# A nanobody on the DUF192 fold: reading an interface one mutation at a time

The target is a bacterial DUF192 domain-containing protein: MSRPARWILVLSMLACGRSPPPEPRLANGEKIWISAGGVSLRVEVASTPESRSRGLMLREDLEWNEGILFVFDREGIYGFWMKDTFLPLSIAFVDSRRTIVAIEDMAPLDESIHLPPRPVLYALEVHRDWFRTHGVRVGDRLEFLGSPPPQEPGGALRDESSAPREQP

The binder is a nanobody, and this is the starting template: QVQLVESGGGLVQAGGSLRLSCAASGSIPSFYSSGWYRQAPGKQRELVATISSGGSTDYADSVKGRFTISRDNAKNTVYLQMNSLKPEDTAVYYCRHTEISGRLIQVYWGQGTQVTVSS

Predicted complex (target, then binder):
Amino acid sequence: MSRPARWILVLSMLACGRSPPPEPRLANGEKIWISAGGVSLRVEVASTPESRSRGLMLREDLEWNEGILFVFDREGIYGFWMKDTFLPLSIAFVDSRRTIVAIEDMAPLDESIHLPPRPVLYALEVHRDWFRTHGVRVGDRLEFLGSPPPQEPGGALRDESSAPREQP
Amino acid sequence: QVQLVESGGGLVQAGGSLRLSCAASGSIPSFYSSGWYRQAPGKQRELVATISSGGSTDYADSVKGRFTISRDNAKNTVYLQMNSLKPEDTAVYYCRHTEISGRLIQVYWGQGTQVTVSS
């Protein structure tokens, strides 16, 4: 007896001009849009043991506003290191409530182990400094967007090209 | 899905011995390393002993010569033999296993077992 989700979304749009879209499935290997602390980026989903194990190993490029989202089957303590990983990365550890619980920088090829301070269900890797540059902090949340975010609808907020944004 | 169950804790007088066991069950992976950690009230959790998959062991200075870590791979069990116990050994003891696969280090913790050493 429930109405289709699409019709519910239309009704919500009339209330505020936008209803929350259905959350995307986090299917392995797909590129999806997410936001972290309200900042949008496109991520490749790693949701199988093989893709999570590989991550960004041997990759030599990554667009500035792109990353990889690790999706685990259950909450746990999942550590990361930079073996065979050439890109300078930052990682956000994210719990089942989609809250960022830790952010750490990871140097290329450094085999130091990075552990979350408590169980997590996701991890998000981006270019080093991406979180700091965009003001994304511990306590911020991830949101999984159902479609690409609106293309800079209020004017050009800024170019989100691969050029790094250097901040002190 | 690995479950770790510690046993063998309890109350013991100074100078006594205890043997802790950590049995792994469920979908048991090949562990890269195994170890025991302990946490006294108000203190950070600290390493006590480790054993690598190849059998190499390492110990905290405070327990060296008194504690022995060992492993029985057929039983998927790691042991900590604790001899010459002192009141400062009083803590919750945690079993930890580590699995490494590519970029990932998966860490498994037990629930902990209390060891209390009375003077």

Residues are numbered sequentially along each chain as shown, not by an antibody scheme. Every structure and every binding outcome here is a computer's prediction; nothing was measured at the bench.

## The site and the starting contacts

What does the nanobody face? On the target, a largely nonpolar surface: Phe72, Tyr78, Phe80, Trp81, Ile113 and Leu115, with Ile77 and Gly79 among them. Polar and charged groups lie around it, including Arg52, Ser53, Arg74, Thr85 and Glu125.

And what does the binder bring? Mostly its third loop, CDR3. Binder Ile100 touches Trp81, Ser101 and Gly102 hydrogen-bond at Ser53, and Arg103 reaches Glu125. Leu104, Ile105 and Gln106 continue across the nonpolar patch. Outside that loop, framework residue Gln1 meets Arg74.

## Along the third loop

Is the target predicted to be bound less tightly after leucine 104 to valine together with valine 107 to isoleucine? In the template, Leu104 packs against Arg52, Phe72 and Phe80, while Val107 makes only glancing contact with Ile77 and Leu115. No, more tightly, says the prediction, and both mutations enter the template. Val104 keeps its partners and adds Tyr78, and Ile107 now rests firmly on Leu115. Better nonpolar contact is a plausible reason, but the mutations came together, so neither can claim the gain.

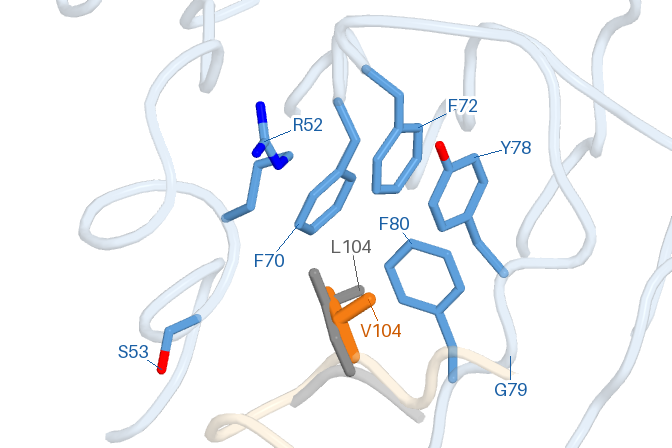
Leucine 104 to valine, with the old side chain in gray, the new one in orange and target residues, including Arg52, Phe72, Tyr78 and Phe80, in blue. The close-ups each come from a single predicted structure, whose polar contacts are dashed; only those that persist from model to model count as bonds in the text.

How does glycine 102 to glutamine alter the way the binder recognises the target? Gly102 has no side chain, and its backbone hydrogen-bonds to Ser53 and Trp81. Predicted recognition worsens, by a large margin, and the template stays as it was. The model finds no placement of this mutant that it trusts, so there are no new contacts to read. Perhaps a bulky side chain cannot be accommodated where glycine sat.

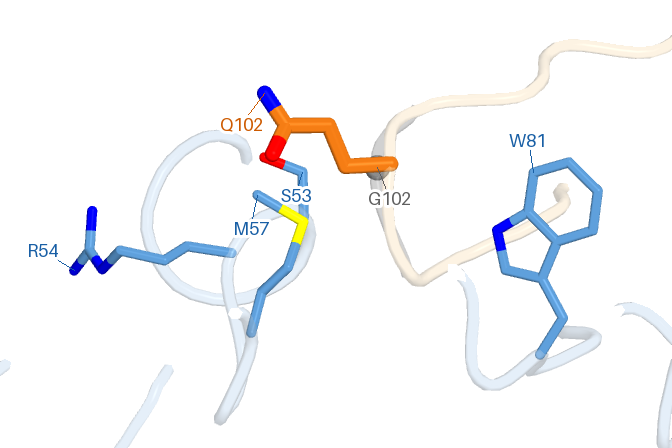
Glycine 102 to glutamine, shown with target residues Ser53, Arg54, Met57 and Trp81.

Who can help me understand the effect of isoleucine 107 to lysine on how well the binder recognises the target? Ile107 packs against Leu115, a nonpolar partner. Recognition suffers badly in the prediction, and the mutation is not kept. Again the model offers no reliable pose. The likely trouble is a positive charge placed beside nonpolar Leu115.

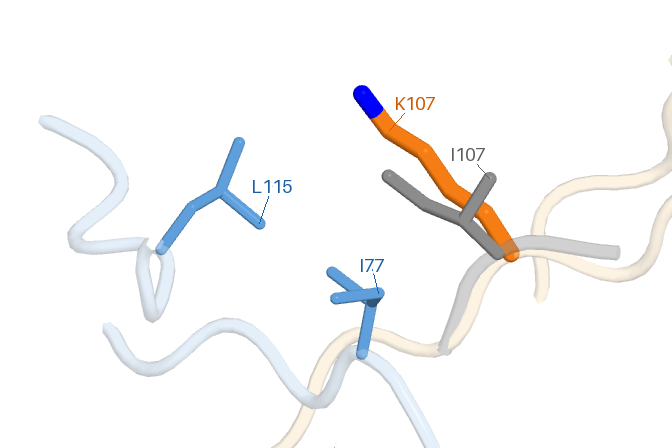
Isoleucine 107 to lysine, shown with target residues Ile77 and Leu115.

Is serine 101 to threonine an upgrade? Ser101 hydrogen-bonds to Ser53 through both its backbone and its side chain. No, it is predicted to be more of a sidegrade, and the template keeps its serine. Yet look at the contacts: Thr101 has only a faint touch on Ser53, Gly102 loses its backbone bond to Ser53, and Gln1 no longer packs on Arg74. Those losses would suggest a penalty, so the contacts do not explain the level result.

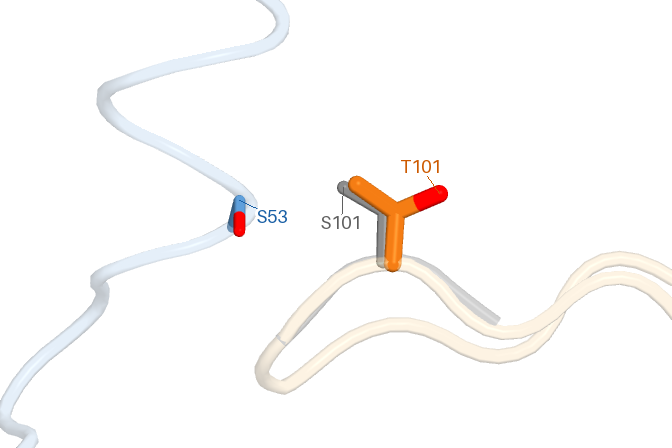
Serine 101 to threonine, shown with target residue Ser53.

If we have a moment, could we check whether isoleucine 105 to methionine gives the target a stronger partner than the template? Ile105 pairs backbone to backbone with Gly79 and packs on Gly79, Phe80, Trp81 and Ile113. No, a weaker one is predicted, and isoleucine stays. No dependable pose emerges. Methionine is nonpolar too, so greasiness alone may not be enough here; its longer, more flexible side chain may fit less well.

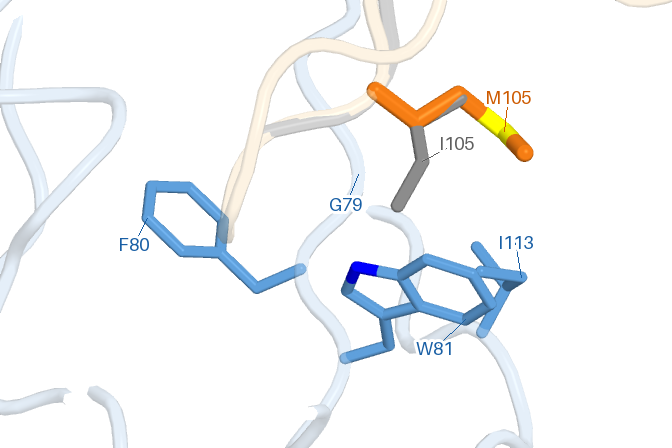
Isoleucine 105 to methionine, shown with target residues Gly79, Phe80, Trp81 and Ile113.

Does the model expect the target to be bound less tightly after glutamine 106 to serine? Gln106 packs against Tyr78. No, more tightly, by prediction, and serine joins the template. Ser106 still packs on Tyr78, but its neighbour changes: Ile107 now pairs backbone to backbone with Ile77 and packs on it as well. A smaller residue at 106 may let the chain settle closer there.

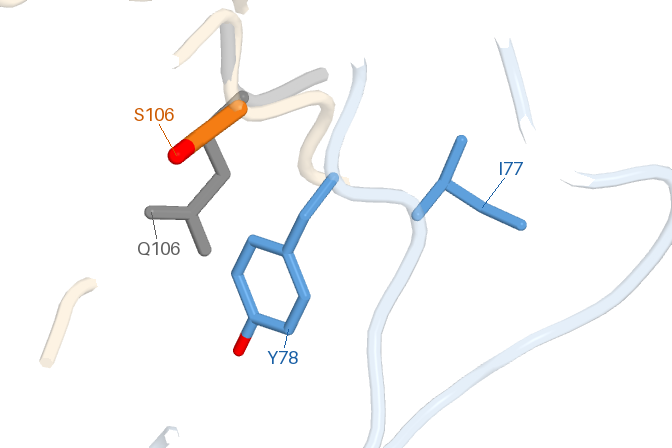
Glutamine 106 to serine, shown with target residues Ile77 and Tyr78.

## The first loop

How does proline 29 to glycine alter the way the binder recognises the target? Pro29 sits in CDR1 and has no steady contact with the target. Predicted recognition improves, and glycine is carried forward. Gly29 touches nothing either, but Tyr32, in the same loop, now packs on Ile113. Glycine is far more flexible than proline, so the loop may have shifted to allow this.

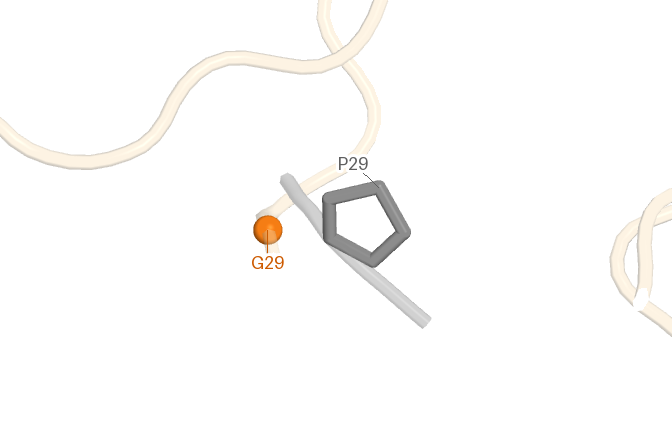
Proline 29 to glycine, with the old binder laid onto the new pose and no target residue close enough to be drawn.

## The third loop around Ser53 and Phe72

Can we work out together the effect of serine 101 to isoleucine on how well the binder recognises the target? As before, Ser101 offers Ser53 hydrogen bonds from backbone and side chain. Recognition suffers in the prediction, and the template is unchanged. Ile101 packs on Ser53 without those bonds, and Gly102 loses its own backbone bond there. An isoleucine side chain cannot hydrogen-bond, which may contribute, but threonine gave up similar contacts at no predicted cost, so the explanation is incomplete.

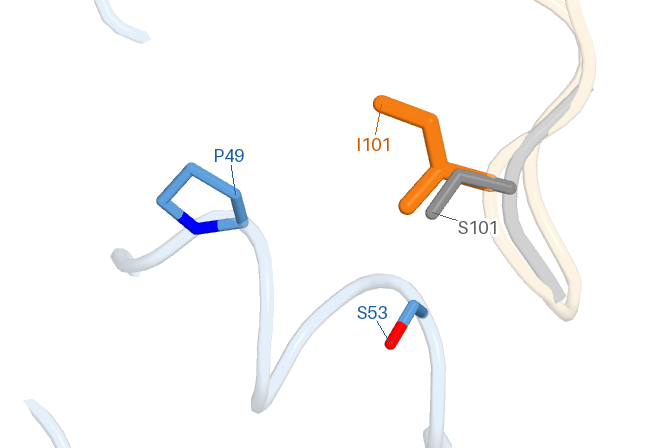
Serine 101 to isoleucine, shown with target residues Pro49 and Ser53.

Is serine 101 to methionine an upgrade, then? The residue being replaced is the same, with the same two kinds of bond to Ser53. No, a sidegrade by prediction, and serine remains. Met101 loses the hydrogen bonds but packs on both Pro49 and Ser53. The added nonpolar contact with Pro49 may offset what is lost.

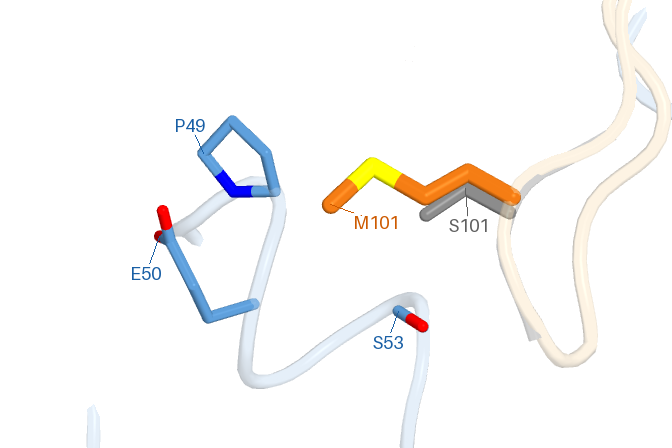
Serine 101 to methionine, shown with target residues Pro49, Glu50 and Ser53.

Could we also check whether valine 104 to leucine, which restores the original residue, gives the target a stronger partner than the template? Val104 packs on Arg52, Phe72, Tyr78 and Phe80. No, a far weaker one is predicted, and valine stays. Leu104 loses Tyr78, and the disturbance spreads: Ser106 lets go of Tyr78, and Ile107 loses both its backbone pairing and its packing with Ile77. Leucine's extra bulk may push this stretch out of place. Here the mutation stands alone, so in this template the preference for valine is clear.

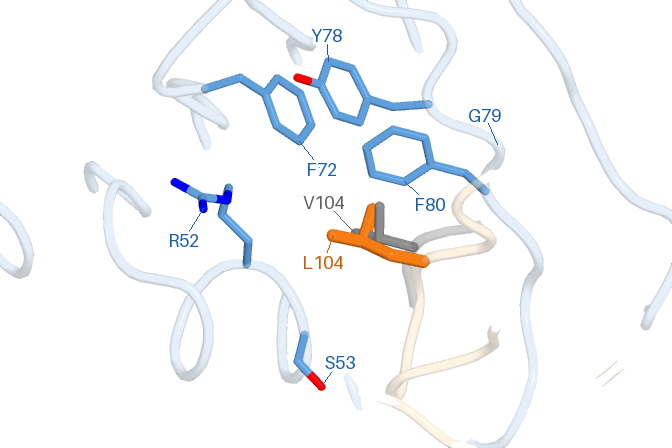
Valine 104 to leucine, shown with target residues Arg52, Ser53, Phe72, Tyr78, Gly79 and Phe80.

Is the target expected to be bound less tightly after glycine 102 to threonine? Gly102's backbone bonds to Ser53 and Trp81 are at stake. Yes, much less tightly, the model predicts, and glycine stays. No trustworthy pose appears. Threonine is smaller than glutamine, yet it too meets a large penalty, which suggests that there is little room for any side chain here.

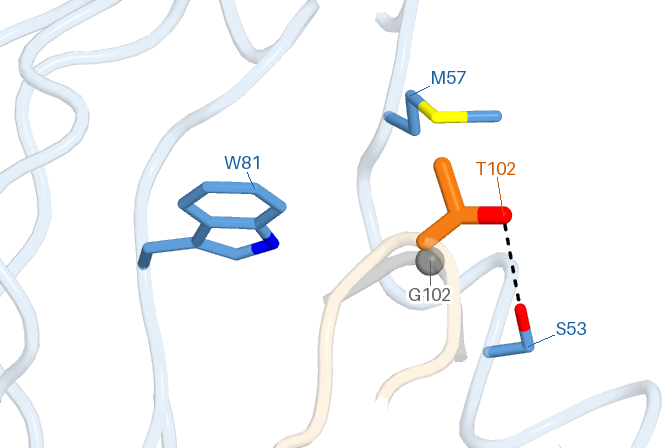
Glycine 102 to threonine, shown with target residues Ser53, Met57 and Trp81.

## Tyr32 and the nonpolar end of the site

How does tyrosine 32 to aspartate alter the way the binder recognises the target? Tyr32, in CDR1, packs on Ile113. Predicted recognition worsens, and tyrosine is retained. Asp32 has no steady contact. That fits its chemistry: a small, charged side chain has little to offer nonpolar Ile113.

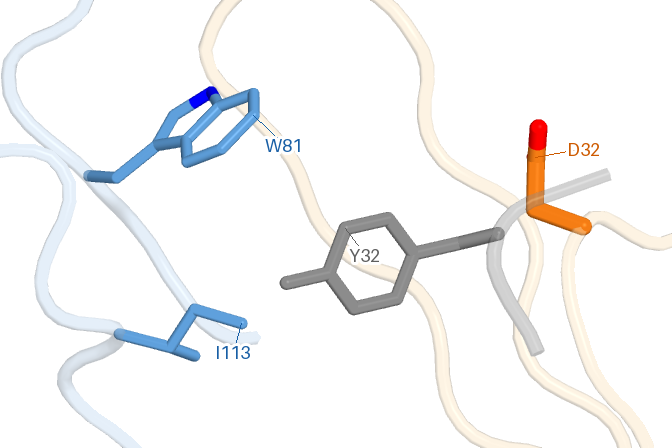
Tyrosine 32 to aspartate, shown with target residues Trp81 and Ile113.

What should we make of isoleucine 107 to valine and its effect on how well the binder recognises the target? Ile107 pairs with the backbone of Ile77 and packs on Ile77 and Leu115. Recognition improves, according to the prediction, and valine returns to the template. Val107 keeps the pairing and the packing with Ile77 but gives up Leu115. The contacts alone would not forecast a gain; perhaps the smaller side chain simply fits better.

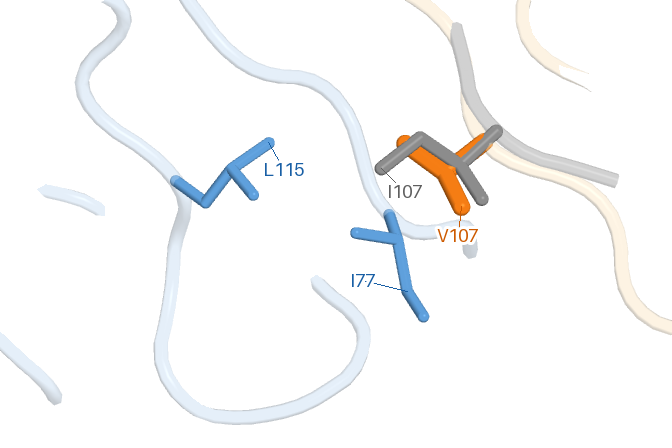
Isoleucine 107 to valine, shown with target residues Ile77 and Leu115.

Is threonine 98 to glutamate an upgrade? Thr98 lies in CDR3 but has no steady contact with the target. No, more of a sidegrade in the prediction, and threonine stays. Glu98 makes no steady contact either, so a neutral result is unsurprising.

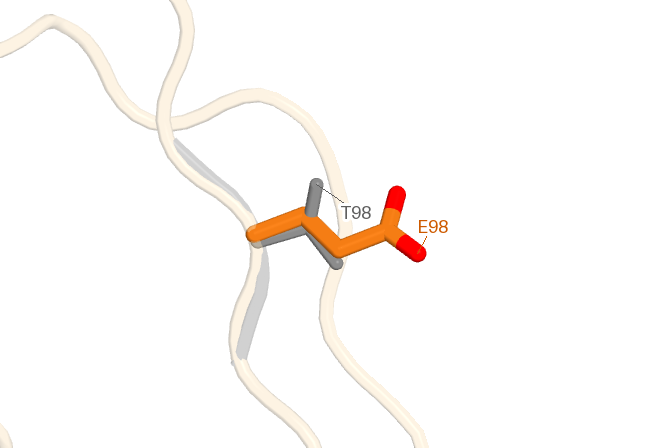
Threonine 98 to glutamate, with no target residue close enough to be drawn.

Shall we check whether valine 107 to leucine gives the target a stronger partner than the template? Val107 pairs with Ile77 through the backbone and packs on it. No, a weaker one is predicted, and valine stays. Leu107 shows the very same contacts, so they cannot account for the drop. Its greater bulk may be harder to fit.

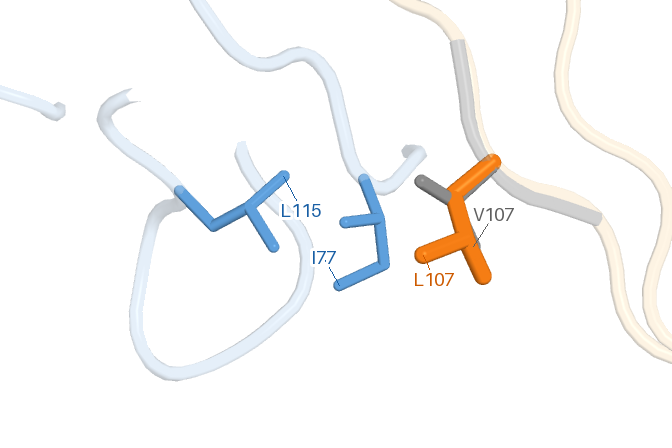
Valine 107 to leucine, shown with target residues Ile77 and Leu115.

Does the model predict that the target is bound less tightly after arginine 103 to serine together with serine 106 to histidine? Arg103 is the busiest residue in the loop. Its backbone pairs with Ser53 and Trp81, and it packs on Ser53, Met57 and Thr85. Its side chain also hydrogen-bonds to Thr85 and to the backbone of Trp81, and forms a salt bridge with Glu125. Ser106 packs on Tyr78. Yes, less tightly, by prediction, and neither mutation is adopted. Ser103 keeps the backbone pairing with Ser53, and its side chain bonds to the backbone of Ser53 and Arg54, but the salt bridge is gone. His106 still packs on Tyr78. Losing the positive charge opposite Glu125 is a likely factor, though the pair cannot be separated.

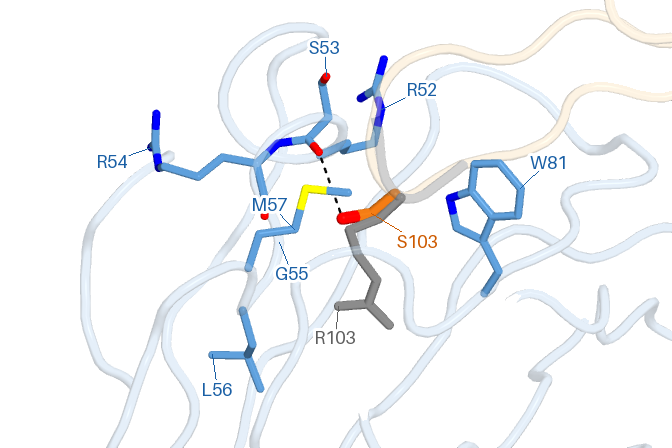
Arginine 103 to serine, shown with target residues including Ser53, Arg54, Met57 and Trp81.

How does isoleucine 105 to asparagine alter the way the binder recognises the target? Ile105 pairs with Gly79 and packs on Gly79, Phe80, Trp81 and Ile113. Predicted recognition worsens greatly, and isoleucine stays. Asn105 keeps the backbone pairing and still packs on Gly79 and Ile113, but loses Phe80 and Trp81. A polar side chain probably suits those nonpolar neighbours poorly.

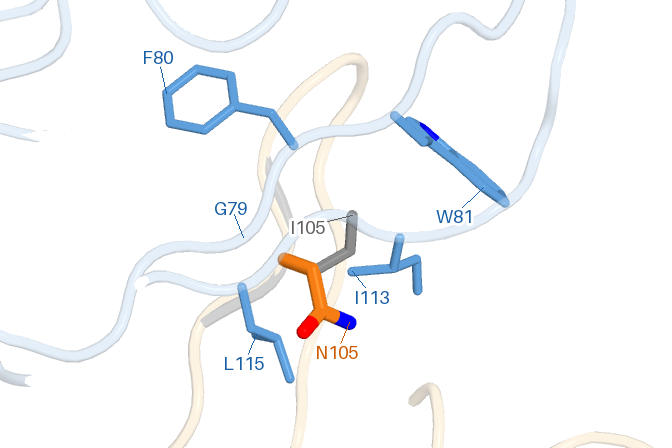
Isoleucine 105 to asparagine, shown with target residues Gly79, Phe80, Trp81, Ile113 and Leu115.

## The finished interface

So where does the template end up? It differs from the start by glycine at 29, valine at 104 and serine at 106, with valine 107 back where it began. It is predicted to bind far better than the starting design, with a confidently modelled interface: QVQLVESGGGLVQAGGSLRLSCAASGSIGSFYSSGWYRQAPGKQRELVATISSGGSTDYADSVKGRFTISRDNAKNTVYLQMNSLKPEDTAVYYCRHTEISGRVISVYWGQGTQVTVSS

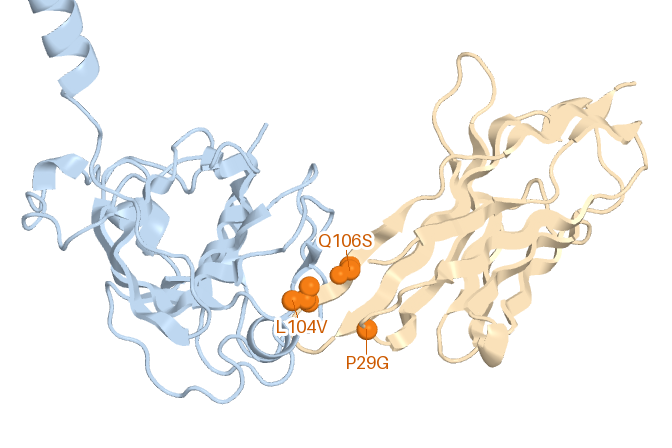
The whole final complex, with the target in pale blue, the binder in pale orange and the side chains that differ from the start as orange spheres.

## What this target wants from a binder

What do the predictions favor? At the centre, a compact nonpolar stretch. Position 105 wants isoleucine, against Phe80, Trp81 and Ile113; flexible methionine and polar asparagine are both predicted to do worse. Position 104 favors valine over leucine, beside Phe72, Tyr78 and Phe80. Position 107 also favors valine, with isoleucine and leucine behind it and charged lysine a poor choice.

Position 102 should stay glycine, since both side chains tried there carry a large predicted penalty. Position 103 probably wants arginine, for Glu125 and Thr85, though its only test was paired with another mutation. Position 106 does well with small serine against Tyr78; histidine was tried only in that same pair, so its own effect is unknown.

Position 101 is more forgiving: serine, threonine and methionine come out level, while isoleucine falls behind. In the first loop, tyrosine 32 suits Ile113 where aspartate does not, and glycine 29 helps without touching the target.

What is best avoided, on these predictions? A charge at 32 or 107, a polar side chain at 105, extra bulk at 104 and 107, and any side chain at 102.